A glutamate projecting from a helix of the enamine deaminase RidA marked one end of the target site, where it accepted hydrogen bonds from the backbone of a loop in a 78-residue minibinder. All structures described here were computer models, and each effect on binding was predicted from those models rather than measured.

Target sequence: MSDGNGNSSGVERINPPHLAPPTGFSHAVRTTAPGTLVFLAGQTALDSTGRIVGDGIVEQFERALGNLLEVAASAGAGPSDLTKLTVFAVDVADYRHHAKELGRVWKRLVGSDFPAMAVIGASRLWDEEALVEIDGIAVVR

Starting binder: GLEKDAKELKKILENIPYVKRAYIFIFPLTEKLVLVMVFIDENAPDKEKLKKKVEKEVKKVEKKYPEWEFIIRFYEQR

Folding the sequences together gives this model.
């Protein structure tokens, strides 16, 4: 019954074989038992004083993802409990250019348990210096 | 390295009675920070002693990495 790398801890990662192999995401995530939904507000690279830190998108992604993980933890969710994320980027070409570096950040902070994800371009985020914002949903059991 | 030691520290912390889960996050890019998040049982009989035990274990790793800042956050869980 071990759900190898994609189906641990009461979630199932579903990647239909005839679709393009996923790169850094799961096509779907299904919970396999009842749980509590946690809705995570969008996070940017804000520090404790309310300033955006990080000179580029990779640095800001690291901090924003870290902030998201802290919010999730406050509601009892760990990194593998993330089911759905949306990444908003001001410059999607810049995001794609740094995809390998962003992937290394992801692996360091979250590991190999990928939520269902989208990366969407936004003309501007709430904070003018913000290059990236991440929101999501987790399920806690 | 730090990543390997962090994985071992997670195991050590999770074996302490009344520690439910531990997560260790490493942030090299914006600052050299290790964030240790520890979920403790809300019914732990002596939370201050528990927190000090966790802090002692974290400090053993911190001493090996003097350029890194280690921050510990505790969360109570039912």
């Amino acid at each position: 019954m071990s759900d190898g790398n994609g189906n641990s801890s009461g979630v199932e990662r579903i990647n239909p074989p005839h679709l393009a192999p996923p790169t850094g995401f799961s096509h779907a995530v299904r919970t396999t038992a009842p749980g509590t939904l946690v809705f995570l507000a969008g996070q940017t690279a804000l520090d404790s004083t309310g300033r955006i830190v990080g000179d580029g998108i990779v640095e800001q992604f690291e901090r924003a993802l870290g902030n998201l993980l802290e919010v999730a933890a406050s509601a009892g969710a760990g990194p593998s409990d993330l089911t759905k994320l949306t990444v908003f980027a001001v410059d999607v070409a810049d995001y794609r250019h740094h995809a390998k570096e962003l992937g290394r950040v992801w692996k360091r902070l979250v590991g190999s348990d990928f939520p269902a994800m989208a990366v969407i371009g936004a003309s501007r985020l709430w904070d003018e210096e913000a290059l990236v914002e991440i929101d999501g949903i987790a399920v806690v059991r | 390295g730090l990543e390997k030691d962090a994985k071992e520290l997670k195991k050590i912390l999770e074996n302490i009675p009344y520690v439910k889960r531990a997560y260790i996050f490493i942030f090299p890019l914006t600052e050299k920070l290790v964030l240790v998040m520890v979920f403790i049982d809300e019914n732990a009989p002596d939370k201050e002693k528990l927190k000090k035990k966790v802090e002692k274990e974290v400090k053993k790793v911190e001493k090996k990495y003097p350029e890194w800042e280690f921050i510990i956050r505790f969360y109570e869980q039912r």

The binder laid three strands across a largely helical surface. Its loop at positions 28 to 31 met that glutamate, target E62, and its neighbours. The first strand crossed target P79, R108 and L109, while the other two faced target E70 through G76. Each round edited the parent, meaning the best design so far.

## Round 1: F39S

F39S performed about as well as the parent in silico. On the binder's second strand, F39 had rested against target A73 and G76. Serine made no lasting contact, but binder Y75 picked up G76, which may have offset the loss of the ring. The edit was not kept.

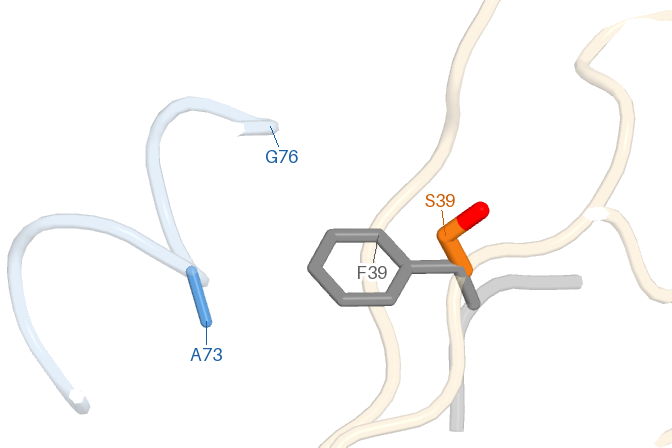
F39S beside target A73 and G76, with the old side chain in gray, the new one in orange and target residues in blue. These views use one predicted model apiece and draw its polar contacts as dashes; the text goes by what most predictions agree on, which may be fewer bonds.

## Round 2: F25R

F25R underperformed the parent in silico and was dropped. Binder F25, on the first strand, had touched the nonpolar target residues L69, P79 and L109. The arginine variant could not be placed with confidence, so its contacts were unknown. A long, charged side chain was plausibly hard to accommodate against that hydrophobic patch.

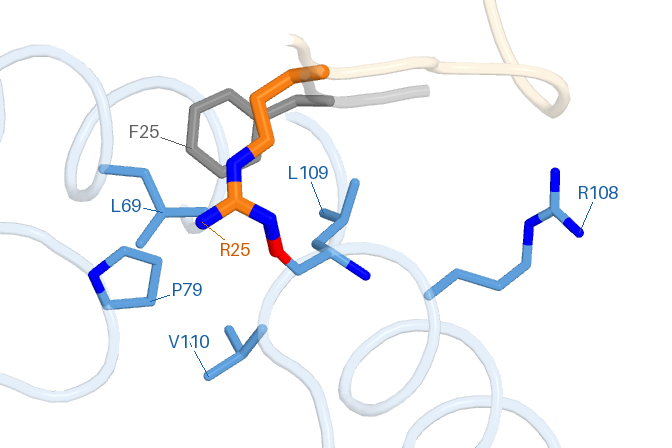
F25R with target L69, P79, R108, L109 and V110.

## Round 3: F39A

With F39A, the design stayed roughly level in silico, and the parent stood. Alanine, like serine, gave up the contacts with target A73 and G76. This time binder Y23 reached A73 and hydrogen-bonded to the backbone of target G78, again suggesting that neighbours could cover for the missing ring in this parent.

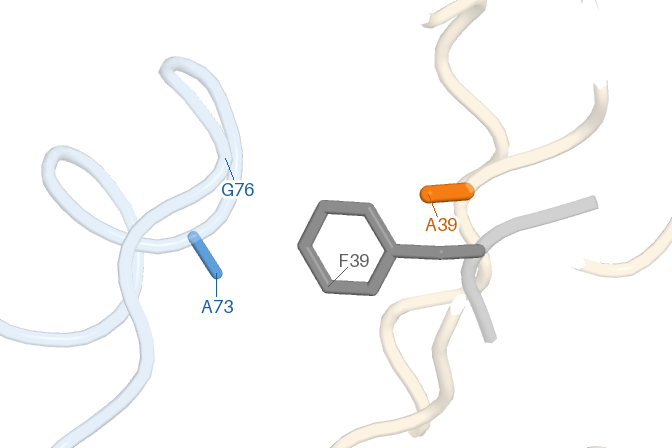
F39A near target A73 and G76.

## Round 4: P28D

P28D made little difference in silico and was set aside. The proline in the binder's loop had leaned on target R108, whereas aspartate made a backbone hydrogen bond to target E62. Replacing proline frees a backbone NH to act as a donor, but here the exchange of contacts brought no clear predicted gain.

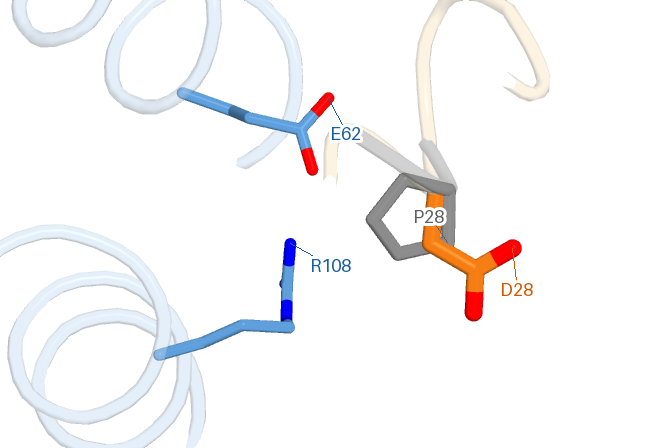
P28D with target E62 and R108.

## Round 5: Y23T

The Y23T variant underperformed in silico, so tyrosine stayed. Its ring, on the binder's first strand, had covered target G78 and P79. With threonine, no reliable bound arrangement emerged. Aromatic rings sit well against proline and the exposed backbone of glycine, and a short, branched side chain probably could not span that surface.

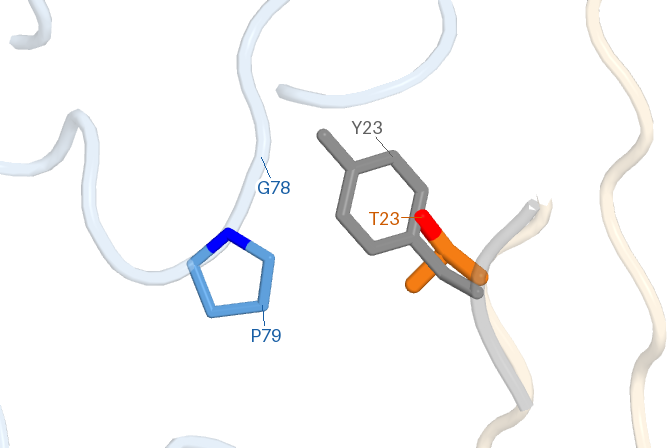
Y23T beside target G78 and P79.

## Round 6: L29G

In silico, L29G underperformed the parent and was discarded. Binder L29 had nestled against target V58, E59 and E62 while its backbone bonded to E62. The glycine variant's placement was too uncertain to read. Removing the side chain likely cost nonpolar contact and made the loop more flexible.

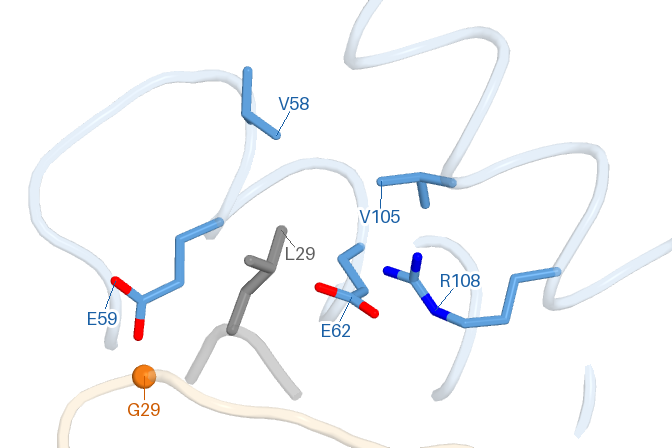
L29G among target V58, E59, E62, V105 and R108.

## Round 7: P28A

P28A outperformed the parent in silico and was carried forward. The binder traded proline's contact with target R108 for a backbone hydrogen bond to target E62, and binder F27 lost touch with target L109. Aspartate had made the same bond without benefit, so the contacts alone did not explain the gain. Perhaps alanine supplied the NH without the cost of a negative charge beside E62.

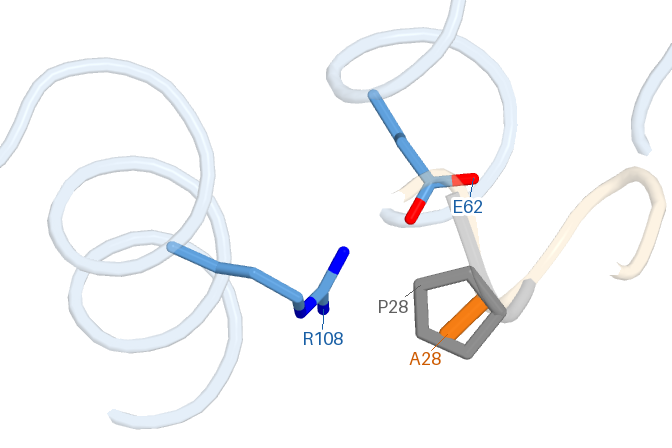
P28A with target E62 and R108.

## Round 8: T30S/M37F/Y75F

Together, T30S/M37F/Y75F underperformed the new parent in silico, and the set was not adopted. Binder S30 kept the backbone bond to target E62 and added another hydrogen bond to it, but lost threonine's contacts with target V53 and E59. Binder F37 added target L69 to the E70 and A73 that methionine had touched, and binder F75 reached target A73 as well as S74.

Elsewhere, binder F27 regained target L109, while the salt bridge from binder E31 to target R63 disappeared. No single edit could be blamed.

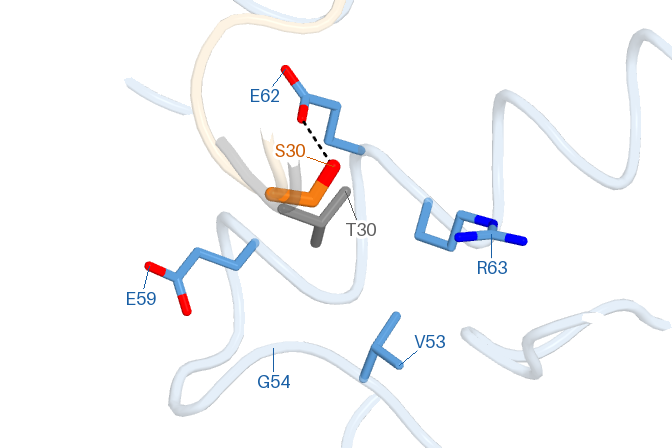
T30S with target V53, G54, E59, E62 and R63.

## Round 9: F25S

F25S outperformed in silico and joined P28A in the parent. Serine gave up the ring's contacts with target L69 and P79, but still touched target L109 and hydrogen-bonded to its backbone. The bond from binder I26 to target R108 became a backbone-to-backbone one, binder Y23 bonded to target S80, and binder F27 recovered L109. Binder T30 and M37 lost target V53 and E70, respectively.

A smaller residue may have let the first strand settle against the target's backbone, outweighing the lost hydrophobic contact.

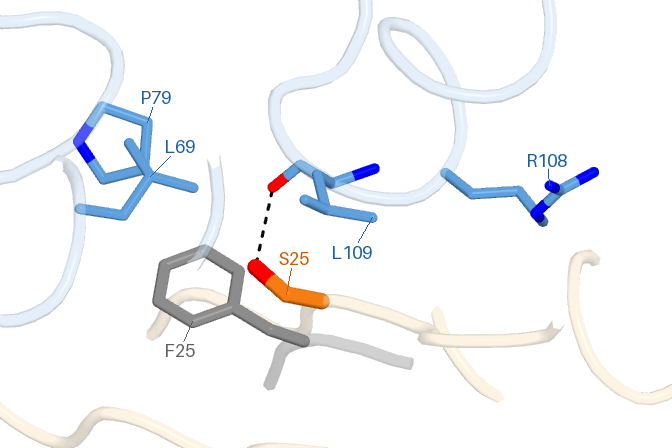
F25S among target L69, P79, R108 and L109.

## Round 10: L35K

L35K roughly matched the parent in silico and was not retained. On the binder's second strand, leucine had lain against target E70, and lysine formed a salt bridge with it. Binder I26 also gained a backbone hydrogen bond to target R108. Charged groups must shed some water to pair, which may explain why the bridge brought so little.

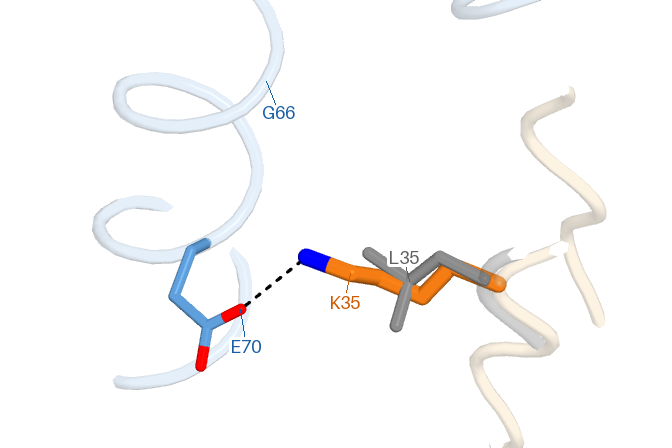
L35K near target G66 and E70.

## Round 11: L29V/T30S/L35K

The combination L29V/T30S/L35K outperformed the parent in silico, and all three edits were carried forward. Binder V29 preserved leucine's contacts with target V58, E59 and E62, including the backbone bond. Binder S30 kept its own backbone bond, added a second hydrogen bond to E62, and touched target R63 in place of E59. Binder K35 paired with target E70.

Since L35K alone had been neutral, the loop edits plausibly contributed, perhaps by fitting more closely around E62. Neither was tested alone, however, and T30S had also been part of the set that underperformed in round 8.

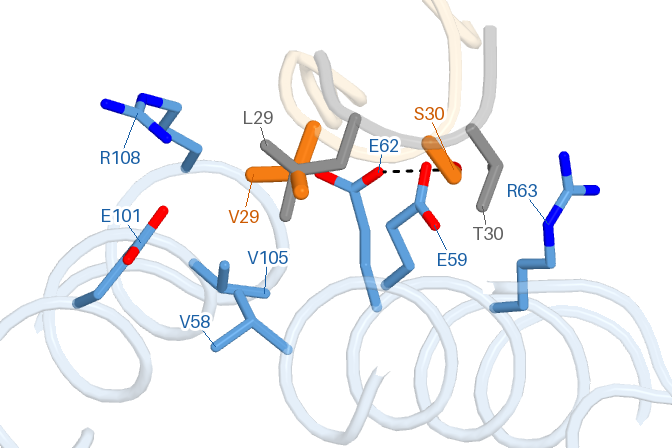
L29V/T30S with target residues including V58, E59, E62 and R63.

## Round 12: Y75F

Y75F left performance essentially unchanged in silico, and the parent kept tyrosine. Either ring, on the binder's third strand, lay against target A73 and S74. The two differ only by a hydroxyl, so that group appeared to add little here.

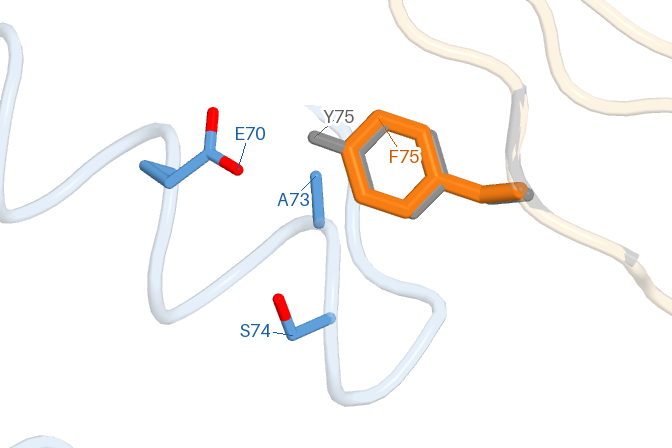
Y75F beside target E70, A73 and S74.

## Round 13: S25F

The reversion S25F underperformed in silico and was rejected. Phenylalanine recovered target L69 and P79 but lacked serine's bond to the backbone of target L109. Binder Y23 lost its bond to target S80, binder I26 lost its backbone pairing with target R108, and binder M37 shifted from target P79 to E70. This mirrored round 9 and supported the idea that bulk here held the strand away.

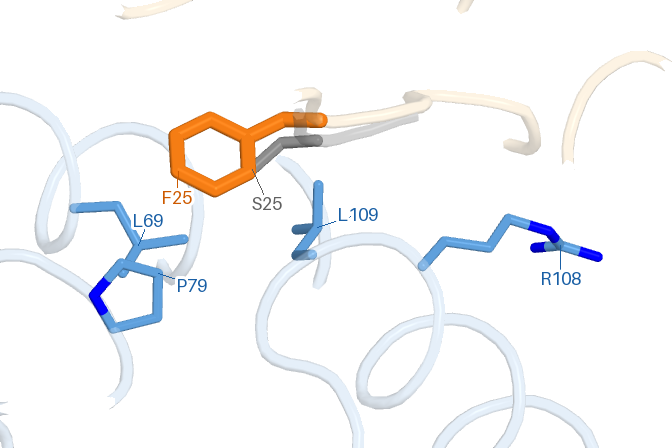
S25F among target L69, P79, R108 and L109.

## Round 14: S25G

S25G was about even with the parent in silico, so serine remained. Glycine only grazed target R108 and L109, and binder M37 lost target P79. Serine's hydrogen bond to L109 was gone at little apparent cost, which suggested that small size mattered more at binder position 25 than the hydroxyl did.

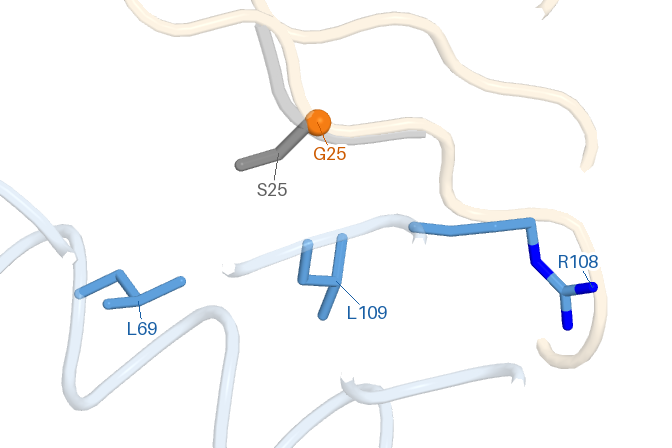
S25G with target L69, R108 and L109.

## Round 15: F39S

On this parent, F39S underperformed by a wide margin in silico and was dropped. Binder F39 now covered target A73, G76, A77 and G78, and serine held none of them steadily. Binder R21 and Q77 both lost hydrogen bonds to the backbone of G76, and binder M37 left target P79, although R21 gained a bond to target S80.

The same edit had been neutral in round 1. The ring had since acquired a broader footprint and seemed to support nearby bonds, so its earlier tolerance of change no longer applied.

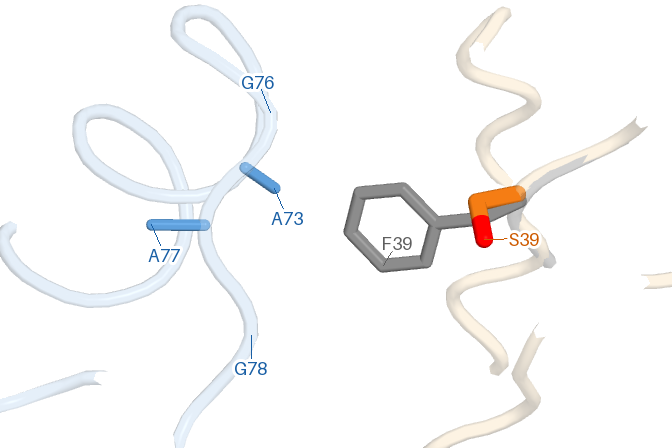
F39S against target A73, G76, A77 and G78.

## Round 16: F39Q

F39Q underperformed the parent in silico and was not kept. Although longer than serine, glutamine also found no stable contact where the ring had been. Binder R21 and Q77 again lost their bonds to target G76, with R21 turning to target S80. A flexible polar chain seemed a poor substitute for a flat ring on this alanine- and glycine-rich surface.

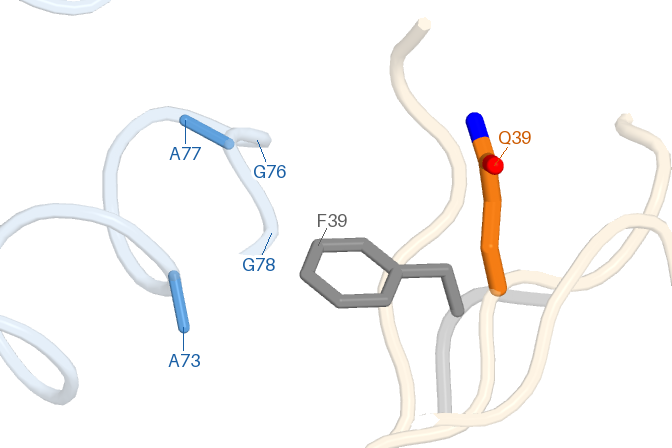
F39Q near target A73, G76, A77 and G78.

## Round 17: K35Q

K35Q produced no clear change in silico, and lysine stayed. Glutamine lost the salt bridge to target E70 and made no persistent contact of its own, while binder M37 moved from target P79 to L69 and A73. As in round 10, the bridge appeared to matter little, though the methionine's shift may have compensated.

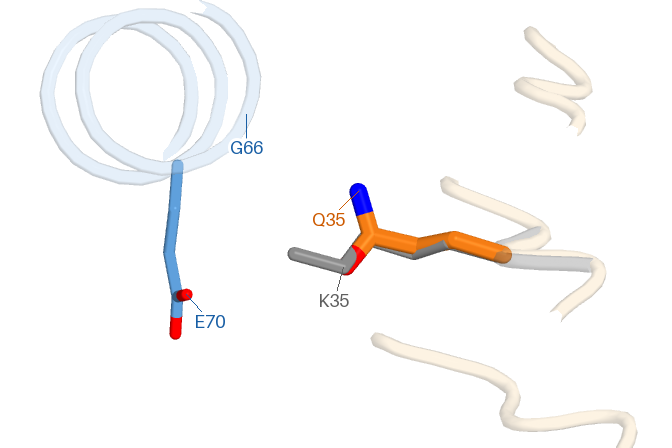
K35Q beside target G66 and E70.

## Round 18: F39I

With F39I, the design underperformed in silico, and phenylalanine was retained. Isoleucine only brushed target G76. Binder Q77 lost its bond to that residue's backbone, and binder M37 lost target P79. Hydrophobicity alone was apparently insufficient, and the ring's reach and flat face probably made the difference.

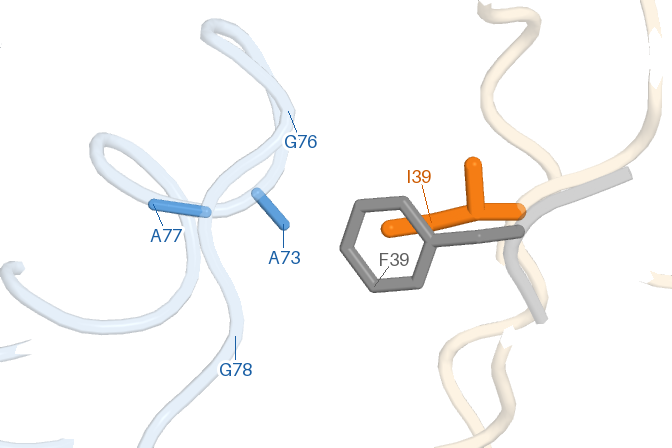
F39I with target A73, G76, A77 and G78.

## The resulting design

The best design was the one from round 11, carrying F25S/P28A/L29V/T30S/L35K. It far outperformed the starting binder in silico, and its interface was predicted with confidence.

Final binder: GLEKDAKELKKILENIPYVKRAYISIFAVSEKLVKVMVFIDENAPDKEKLKKKVEKEVKKVEKKYPEWEFIIRFYEQR

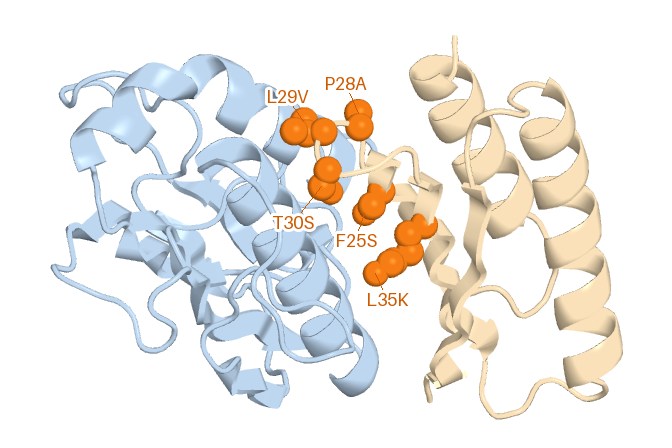
The whole final complex, with the target in pale blue, the binder in pale orange and side chains that differ from the start as orange spheres.

At target E62, the predictions favored a binder loop offering backbone hydrogen bonds from positions 28 to 30. Alanine was preferred to proline or aspartate at 28, and an aliphatic side chain to glycine at 29. Binder V29 and S30 were supported only in combination with each other and K35.

Along the binder's first strand, they favored a small residue at 25, serine or glycine, which went with backbone pairing between binder I26 and target R108. Phenylalanine and arginine were the choices to avoid there. Over the target loop from G76 to P79, they favored aromatic rings on the binder: tyrosine rather than threonine at 23 and, in the improved design, phenylalanine rather than serine, glutamine or isoleucine at 39.

The charge at binder position 35 and the hydroxyl at 75 made little predicted difference. Overall, the modelled target preferred a binder with rings over its small loop residues, little bulk facing L109, and free backbone donors around E62.